The target, a flavoprotein: MRTRGVLYVVGSAGAPIFGIGGFLAKAKAAGWDTCLLLTPIAADWLSAELPTLAEATGRPVRVADRRPGEPRPFPDPDAVLAAPLTFKSLNKWALGLSDSVAIGTLNAALGARVPTVAAPCFSPDLAAHPQTAKSLDVLRACGVRLAEGPGPDDDSGNAFWAGVLAQLDEL

The starting design, an 84-residue minibinder: GRVDVEAVERRLDAGELTYAEAMEAAARLLVQLGVFGEDDTPEEYEQMKGRRSRNGDFTPEEQDRMLDLLLKIFAFFREKQRQQ

Structure prediction before any mutation:
Amino acid sequence: MRTRGVLYVVGSAGAPIFGIGGFLAKAKAAGWDTCLLLTPIAADWLSAELPTLAEATGRPVRVADRRPGEPRPFPDPDAVLAAPLTFKSLNKWALGLSDSVAIGTLNAALGARVPTVAAPCFSPDLAAHPQTAKSLDVLRACGVRLAEGPGPDDDSGNAFWAGVLAQLDEL
Amino acid sequence: GRVDVEAVERRLDAGELTYAEAMEAAARLLVQLGVFGEDDTPEEYEQMKGRRSRNGDFTPEEQDRMLDLLLKIFAFFREKQRQQ
Repeated sequence: MRTRGVLYVVGSAGAPIFGIGGFLAKAKAAGWDTCLLLTPIAADWLSAELPTLAEATGRPVRVADRRPGEPRPFPDPDAVLAAPLTFKSLNKWALGLSDSVAIGTLNAALGARVPTVAAPCFSPDLAAHPQTAKSLDVLRACGVRLAEGPGPDDDSGNAFWAGVLAQLDEL
Repeated sequence: GRVDVEAVERRLDAGELTYAEAMEAAARLLVQLGVFGEDDTPEEYEQMKGRRSRNGDFTPEEQDRMLDLLLKIFAFFREKQRQQ
């Protein structure tokens, strides 16, 4: 098993987020040293699972900005994953709106040219919104690799996360 | 598969639904309804009631029952958070 380096995993509140524990196990098996960041809503949905997720990564799950005196942040990333990436998170990221630690981390990594994979997850109506194409174009222009969102038959999110892992393998 | 809304609701109301089962049900409901949580607030879910489903797979009545269950599951997540 080869060491792949530090992977920041930034999860938003889309349906596949409920499978993030299984993904973290597979990413670790693939050689990634994972650090998990969640948007506030994703953290609320996973609240009872946060201790298990922290154990899986070996670090606290980050949701809020550090306060003075708090532990140092994560080690610097070798790669960044934004998955699931909701319409709200996509647009904040593409517009540079750093209003949470999760989005601020995505913005900083994009500026630092860290290899990045994003997996958009939003409703058909939001996929058709004119801002969606514009925001995705910004990410593509910055070199972000786009994985596919969940299909209608992907109840568990297994195919979604397998596609994400495949994109990470190509980095 | 489609969520058996009545069965999940009975177990949730009886206090028999585990957190893991609630997460599985929520994930399936979000996919089947075509909603992606963070982009749709609970207020927006209520505003969807009585409308044709976004993808046409469900009658308005079926969609309403699925939305009601999803909101109950979100309340369940919040209640479990408070117990910790």

The site on the target has a hydrophobic patch formed by Ala15, Phe18, Trp45 and Ala48, bordered by the acidic Asp44 and Glu49. Nearby is a more polar region, where Thr39, Thr86, Lys88, Ser89 and the backbone of Ala13 offer hydrogen bonds. The starting binder covers the patch with helices 2 and 4 and reaches the polar region with the loop after helix 2. All structures and changes in binding described here are computed, and none is measured. Each variant is made by mutating the binder of the best design so far.

The first variant combines Gly34 to Ile, Glu38 to Leu and Asp39 to Ala. Gly34 grazes target Ser123 and Pro124, Glu38 hydrogen-bonds to target Ala13, Thr39 and Thr86, and Asp39 bonds to the target backbone at Phe87 and Lys88. The result is a large predicted loss. The binder can no longer be placed reliably, plausibly because the loop loses both carboxylates, though the mutations cannot be judged separately.

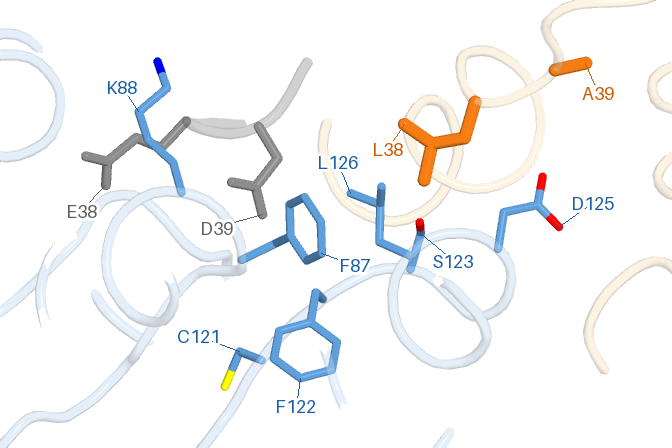
Glu38 to Leu and Asp39 to Ala, overlaid on the earlier pose near target Phe87, Lys88 and Leu126, with old side chains gray, new ones orange and target residues blue. These views use one predicted model apiece and draw its polar contacts as dashes; only those that persist from model to model count as bonds in the text.

Met23 to Ile changes a helix 2 residue that lies against target Phe18 and Glu49. The variant is inferior by the score. Isoleucine keeps only the Phe18 contact, and its branched side chain may fit this helical position less comfortably.

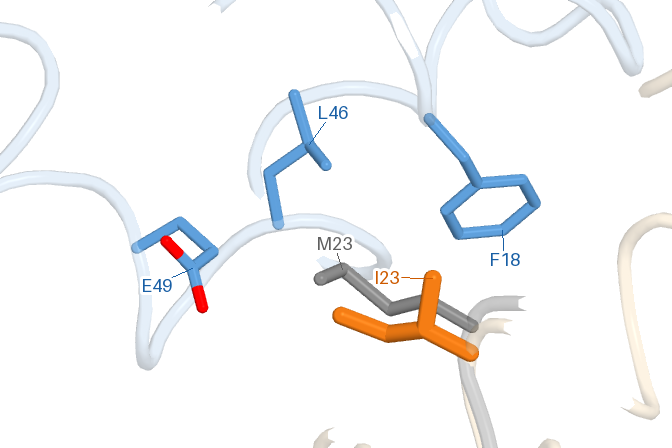
Met23 to Ile, with target Phe18, Leu46 and Glu49.

Tyr19 to Leu, also in helix 2, replaces a ring that contacts target Ala48 and Glu49 and hydrogen-bonds to the backbone of target Trp45. This brings a large predicted gain and becomes the best design so far. Leucine rests on target Ala48, while binder Glu38 loosens its hold on target Ala13 and Thr86. A compact aliphatic side chain probably suits the surface around Ala48 better than a bulky phenol.

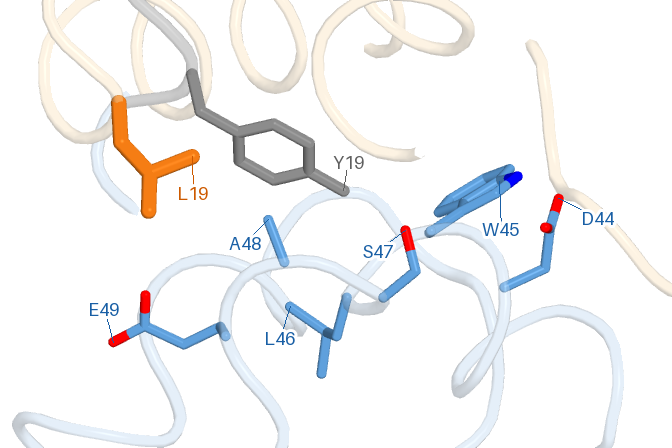
Tyr19 to Leu, with target Trp45, Ala48 and Glu49.

Phe36 to Pro, Glu38 to Ser and Tyr45 to Glu come together. Phe36 lies along target Cys121, Phe122 and Ser123, Glu38 now only brushes the polar region, and binder Tyr45 grazes target Trp45. The combination is predicted to be very harmful, and no dependable pose emerges. A new charge near the hydrophobic patch may contribute, but no single cause is isolated.

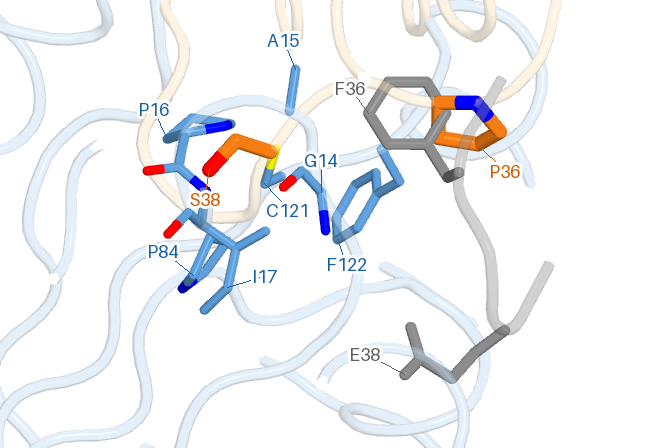
Phe36 to Pro and Glu38 to Ser, overlaid on the earlier pose near target Ala15, Cys121 and Phe122.

Leu30 to Met alters the helix 2 contact with target Ala15 and Trp45. A predicted loss follows. Methionine finds no stable partner and the binder shifts, pulling its Leu19 and Met23 off their contacts and bringing its Glu24 near the like-charged target Glu49. Leucine's shape seems to help hold the helix in register.

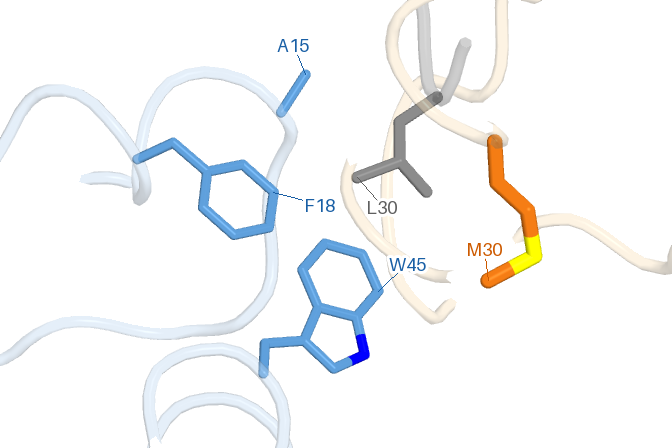
Leu30 to Met, with target Ala15, Phe18 and Trp45.

Asp39 to Trp changes a loop residue that currently leans on target Thr86. It is predicted to be harmful. Tryptophan makes only a glancing contact with target Ile41, and is probably too large and too nonpolar for the place aspartate occupies.

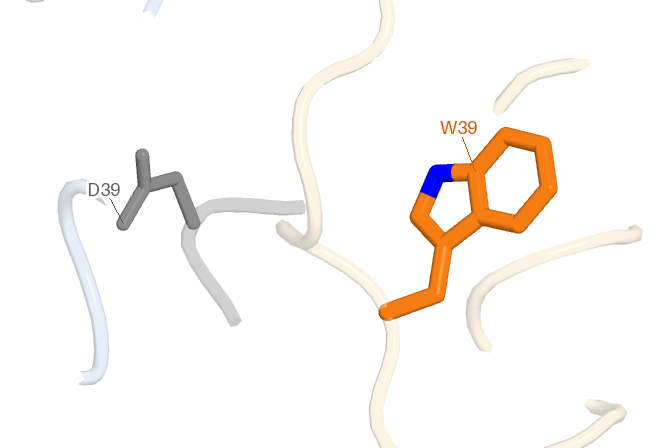
Asp39 to Trp, with the old binder overlaid on the new pose and no target residue near enough to draw.

Glu38 to Leu, this time alone, replaces a residue in faint contact with target Ala13, Thr86 and Lys88. By the score, the variant is inferior. The backbone of Leu38 hydrogen-bonds to target Ala13, and binder Arg54 gains a salt bridge to target Asp125, so the contacts do not explain the result.

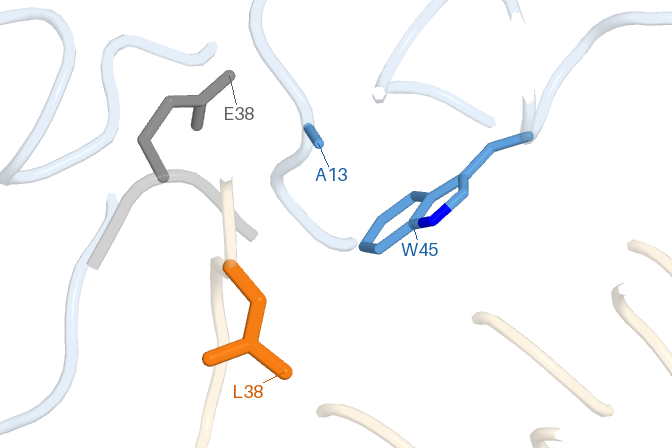
Glu38 to Leu near target Ala13 and Trp45, with the old binder overlaid on the new pose.

The next variant carries Phe36 to Pro, Asp40 to Leu and Gln81 to Ala. Phe36 covers target Cys121 through Ser123, Asp40 has no lasting partner, and Gln81 meets target Ser47. Together they give a predicted gain, and all three are carried forward. Pro36 touches target Ser123 and forms a backbone hydrogen bond with target Ala15, Leu40 brushes target Ile41, and Ala81 fits against target Ser47 and Ala48. Binder Glu38 now bonds to target Ser123, and binder Asp39 sits in the polar region. Proline may stiffen the loop in a useful shape, but the credit belongs to the set.

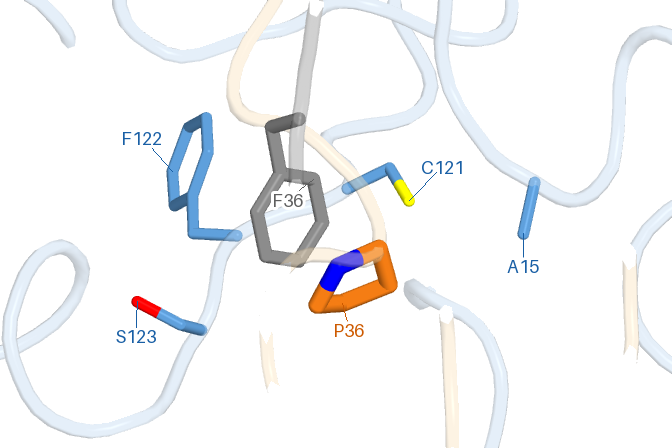
Phe36 to Pro near target Ala15, Phe122 and Ser123, with the old binder overlaid on the new pose.

Asp39 to Lys is combined with Phe77 to Lys and Arg78 to Asn. Asp39 hydrogen-bonds to target Ala13, Thr86, Lys88 and Ser89, Phe77 lies against target Phe18 and Trp45, and Arg78 forms a salt bridge with target Asp44. The predicted loss is large, and the binder's placement becomes uncertain. Reversing the charge in the polar region and putting lysine against aromatic rings are both plausible causes.

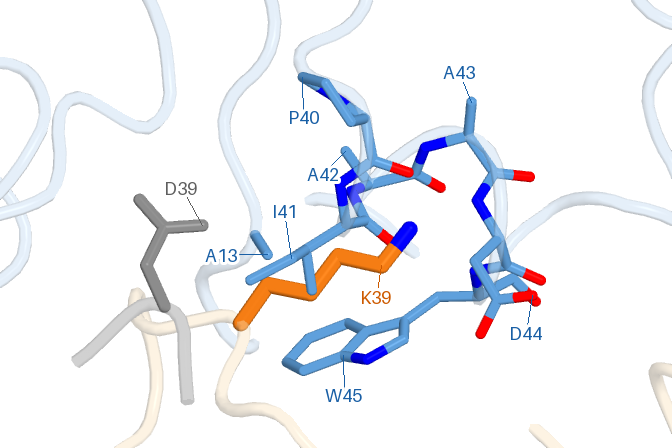
Asp39 to Lys, overlaid on the earlier pose near target Ala13, Ile41 and Asp44.

Gln84 to Leu changes the binder's C-terminal residue, which touches target Pro51 and bonds to the backbone of target Ala48. It is predicted to be harmless but brings no gain, so glutamine stays. Leucine contacts both target residues, apparently an even trade of a hydrogen bond for nonpolar contact.

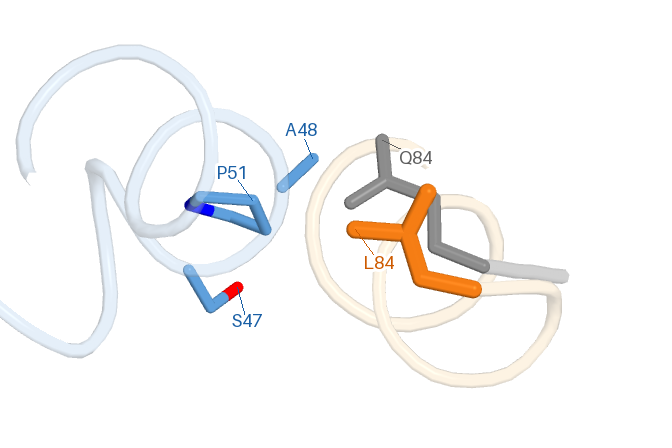
Gln84 to Leu, with target Ser47, Ala48 and Pro51.

Phe74 to Tyr adds a hydroxyl to a helix 4 ring that rests against target Trp45. The outcome is a predicted loss. Tyrosine keeps that contact and hydrogen-bonds to target Asp44, but the bond may not repay the cost of stripping water from the two polar groups.

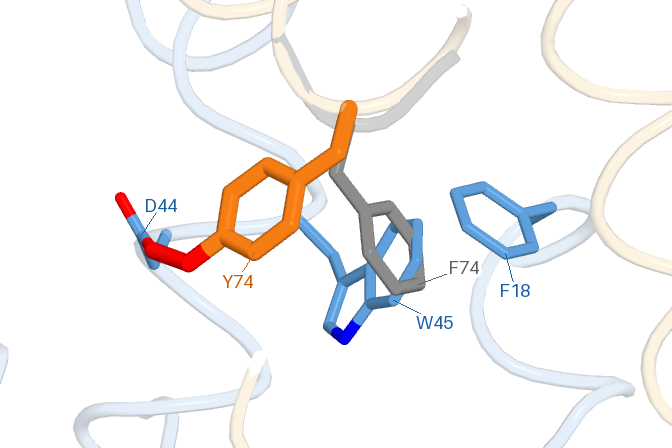
Phe74 to Tyr, with target Phe18, Asp44 and Trp45.

Glu24 to Ile, Arg28 to Glu and Glu38 to Asp are tried together. Glu24 has no persistent contact, Arg28 pairs with target Asp155, and Glu38 reaches target Ser123 and Leu126. This variant is far inferior by the score. The binder adopts a different pose, with its Ile24 and Glu28 off the target and its Asp38 bonded to target Ala13, Thr86 and Lys88. Asp38 may compete for the place of binder Asp39, and target Asp155 may repel Glu28.

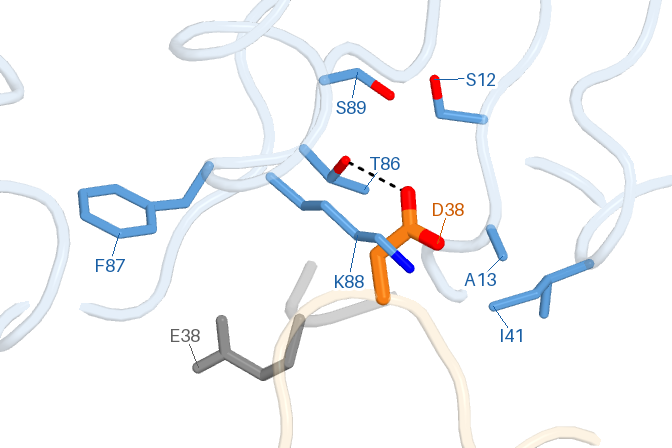
Glu38 to Asp, with target Ala13, Thr86 and Lys88.

Tyr45 to Phe removes a hydroxyl from a helix 3 ring that now sits against target Trp45. The mutation is predicted to be helpful and joins the best design so far. The ring contact persists, binder Asp39 adds a hydrogen bond to target Thr39, and binder Glu44 pairs with target Lys88. Binder Glu38 loses its bond to target Ser123, and binder Ala81 its contact with target Ala48. A wholly nonpolar ring probably settles more easily beside the tryptophan.

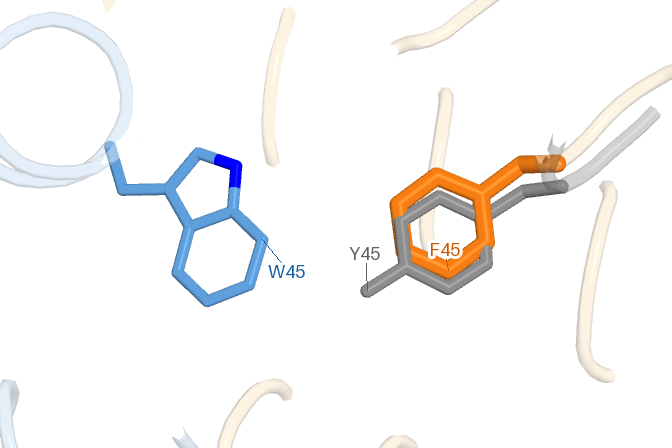
Binder Tyr45 to Phe, with target Trp45.

Leu40 to Glu replaces a loop residue in light contact with target Ile41, Trp45 and Lys88. It gives a predicted loss. Glutamate finds no steady partner, and although binder Arg28 regains its salt bridge, the backbone bonds from binder Pro36 and Gly37 to target Ala15 and Phe87 disappear. Leucine may help seat the loop despite touching so little.

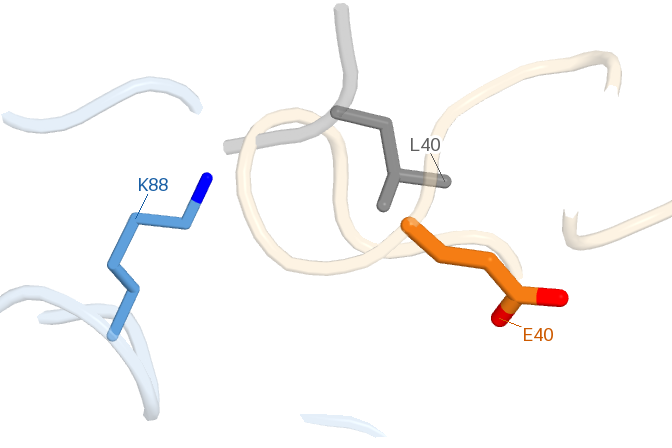
Leu40 to Glu, with target Lys88.

Another variant joins Met23 to His, Ala26 to Phe and Arg78 to Gly. Met23 and Ala26 both contact target Phe18, Met23 also reaches target Glu49, and Arg78 pairs with target Asp44. Predicted binding is essentially unchanged, and the set is not kept. His23 retains both partners, Phe26 extends to target Trp45, and Gly78 only grazes target Ser47. Added packing may offset the lost salt bridge, or neither may matter much.

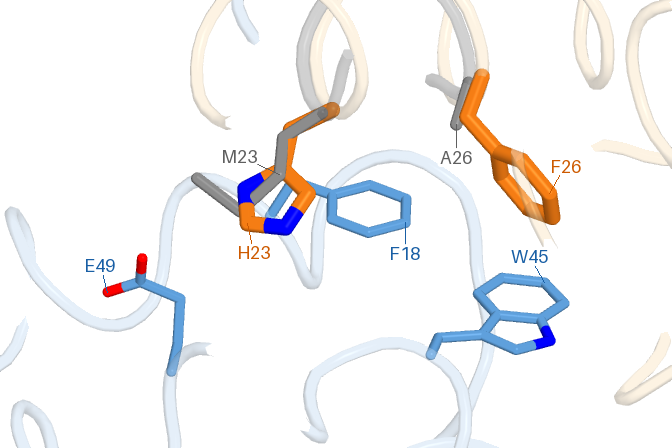
Met23 to His and Ala26 to Phe, with target Phe18, Trp45 and Glu49.

Arg28 to Lys exchanges a residue now only loosely touching target Asp155. The two designs are level by the score, and arginine stays. Lysine lies against the same aspartate, suggesting that either positive side chain serves.

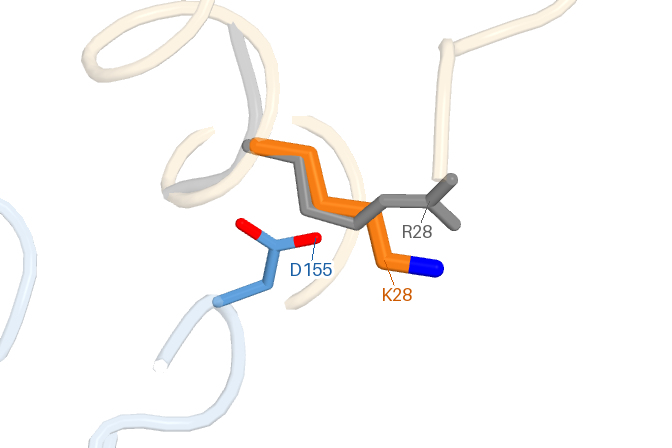
Arg28 to Lys, with target Asp155.

Met23 to Ser comes with Glu46 to Arg and Gly56 to Pro. Of the old residues, only Met23 consistently meets the target, at Phe18 and Glu49. The combination is predicted to be neutral and is not carried forward. Ser23 keeps only the Phe18 contact and the other two stay off the interface, so reaching target Glu49 appears dispensable, at least in this combination.

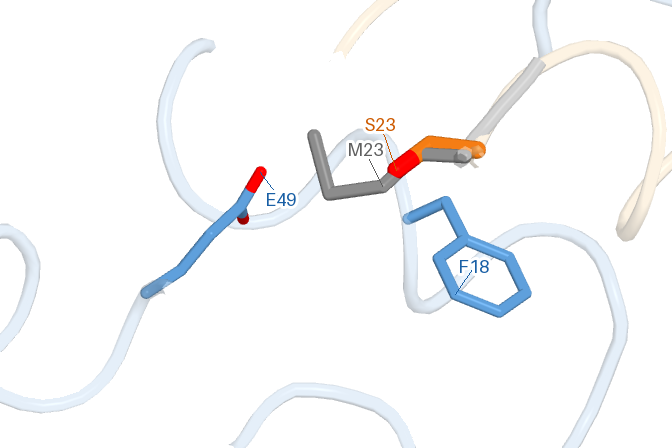
Met23 to Ser, with target Phe18 and Glu49.

The best design overall carries Tyr19 to Leu, Phe36 to Pro, Asp40 to Leu, Tyr45 to Phe and Gln81 to Ala, for a large predicted gain over the start.

Its sequence: GRVDVEAVERRLDAGELTLAEAMEAAARLLVQLGVPGEDLTPEEFEQMKGRRSRNGDFTPEEQDRMLDLLLKIFAFFREKARQQ

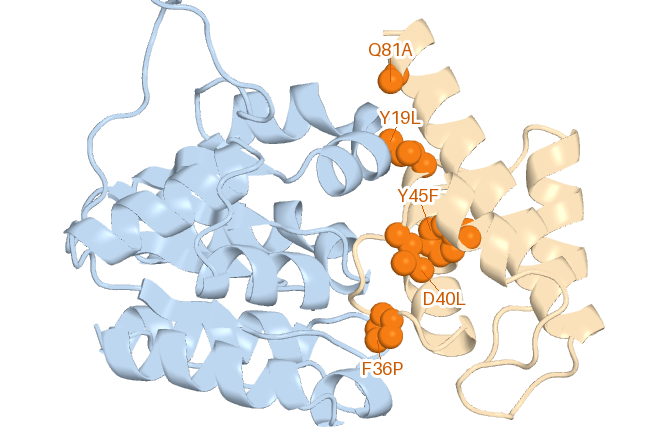
The whole final complex, with the target pale blue, the binder pale orange and the side chains that differ from the start as orange spheres.

Against this target, the predictions favor nonpolar side chains over the patch of Ala15, Phe18, Trp45 and Ala48. On the binder, that means leucine at 19 and 30 and phenylalanine at 45, 74 and 77, though position 77 is never tested alone. In the polar region they favor binder Asp39, which bonds to target Ala13, Thr39, Thr86 and Ser89, flanked by binder Glu38 and Leu40. Binder Pro36 and Ala81 are supported only as part of a set. Other binder positions look more tolerant: 28 takes arginine or lysine, 84 takes glutamine or leucine, and 23 accepts histidine or serine alongside other mutations.

The predictions disfavor tyrosine at binder positions 19, 45 and 74, even where it adds a hydrogen bond. They also count against isoleucine at 23, methionine at 30, glutamate at 40, and hydrophobic replacements for the loop's acids at 38 and 39.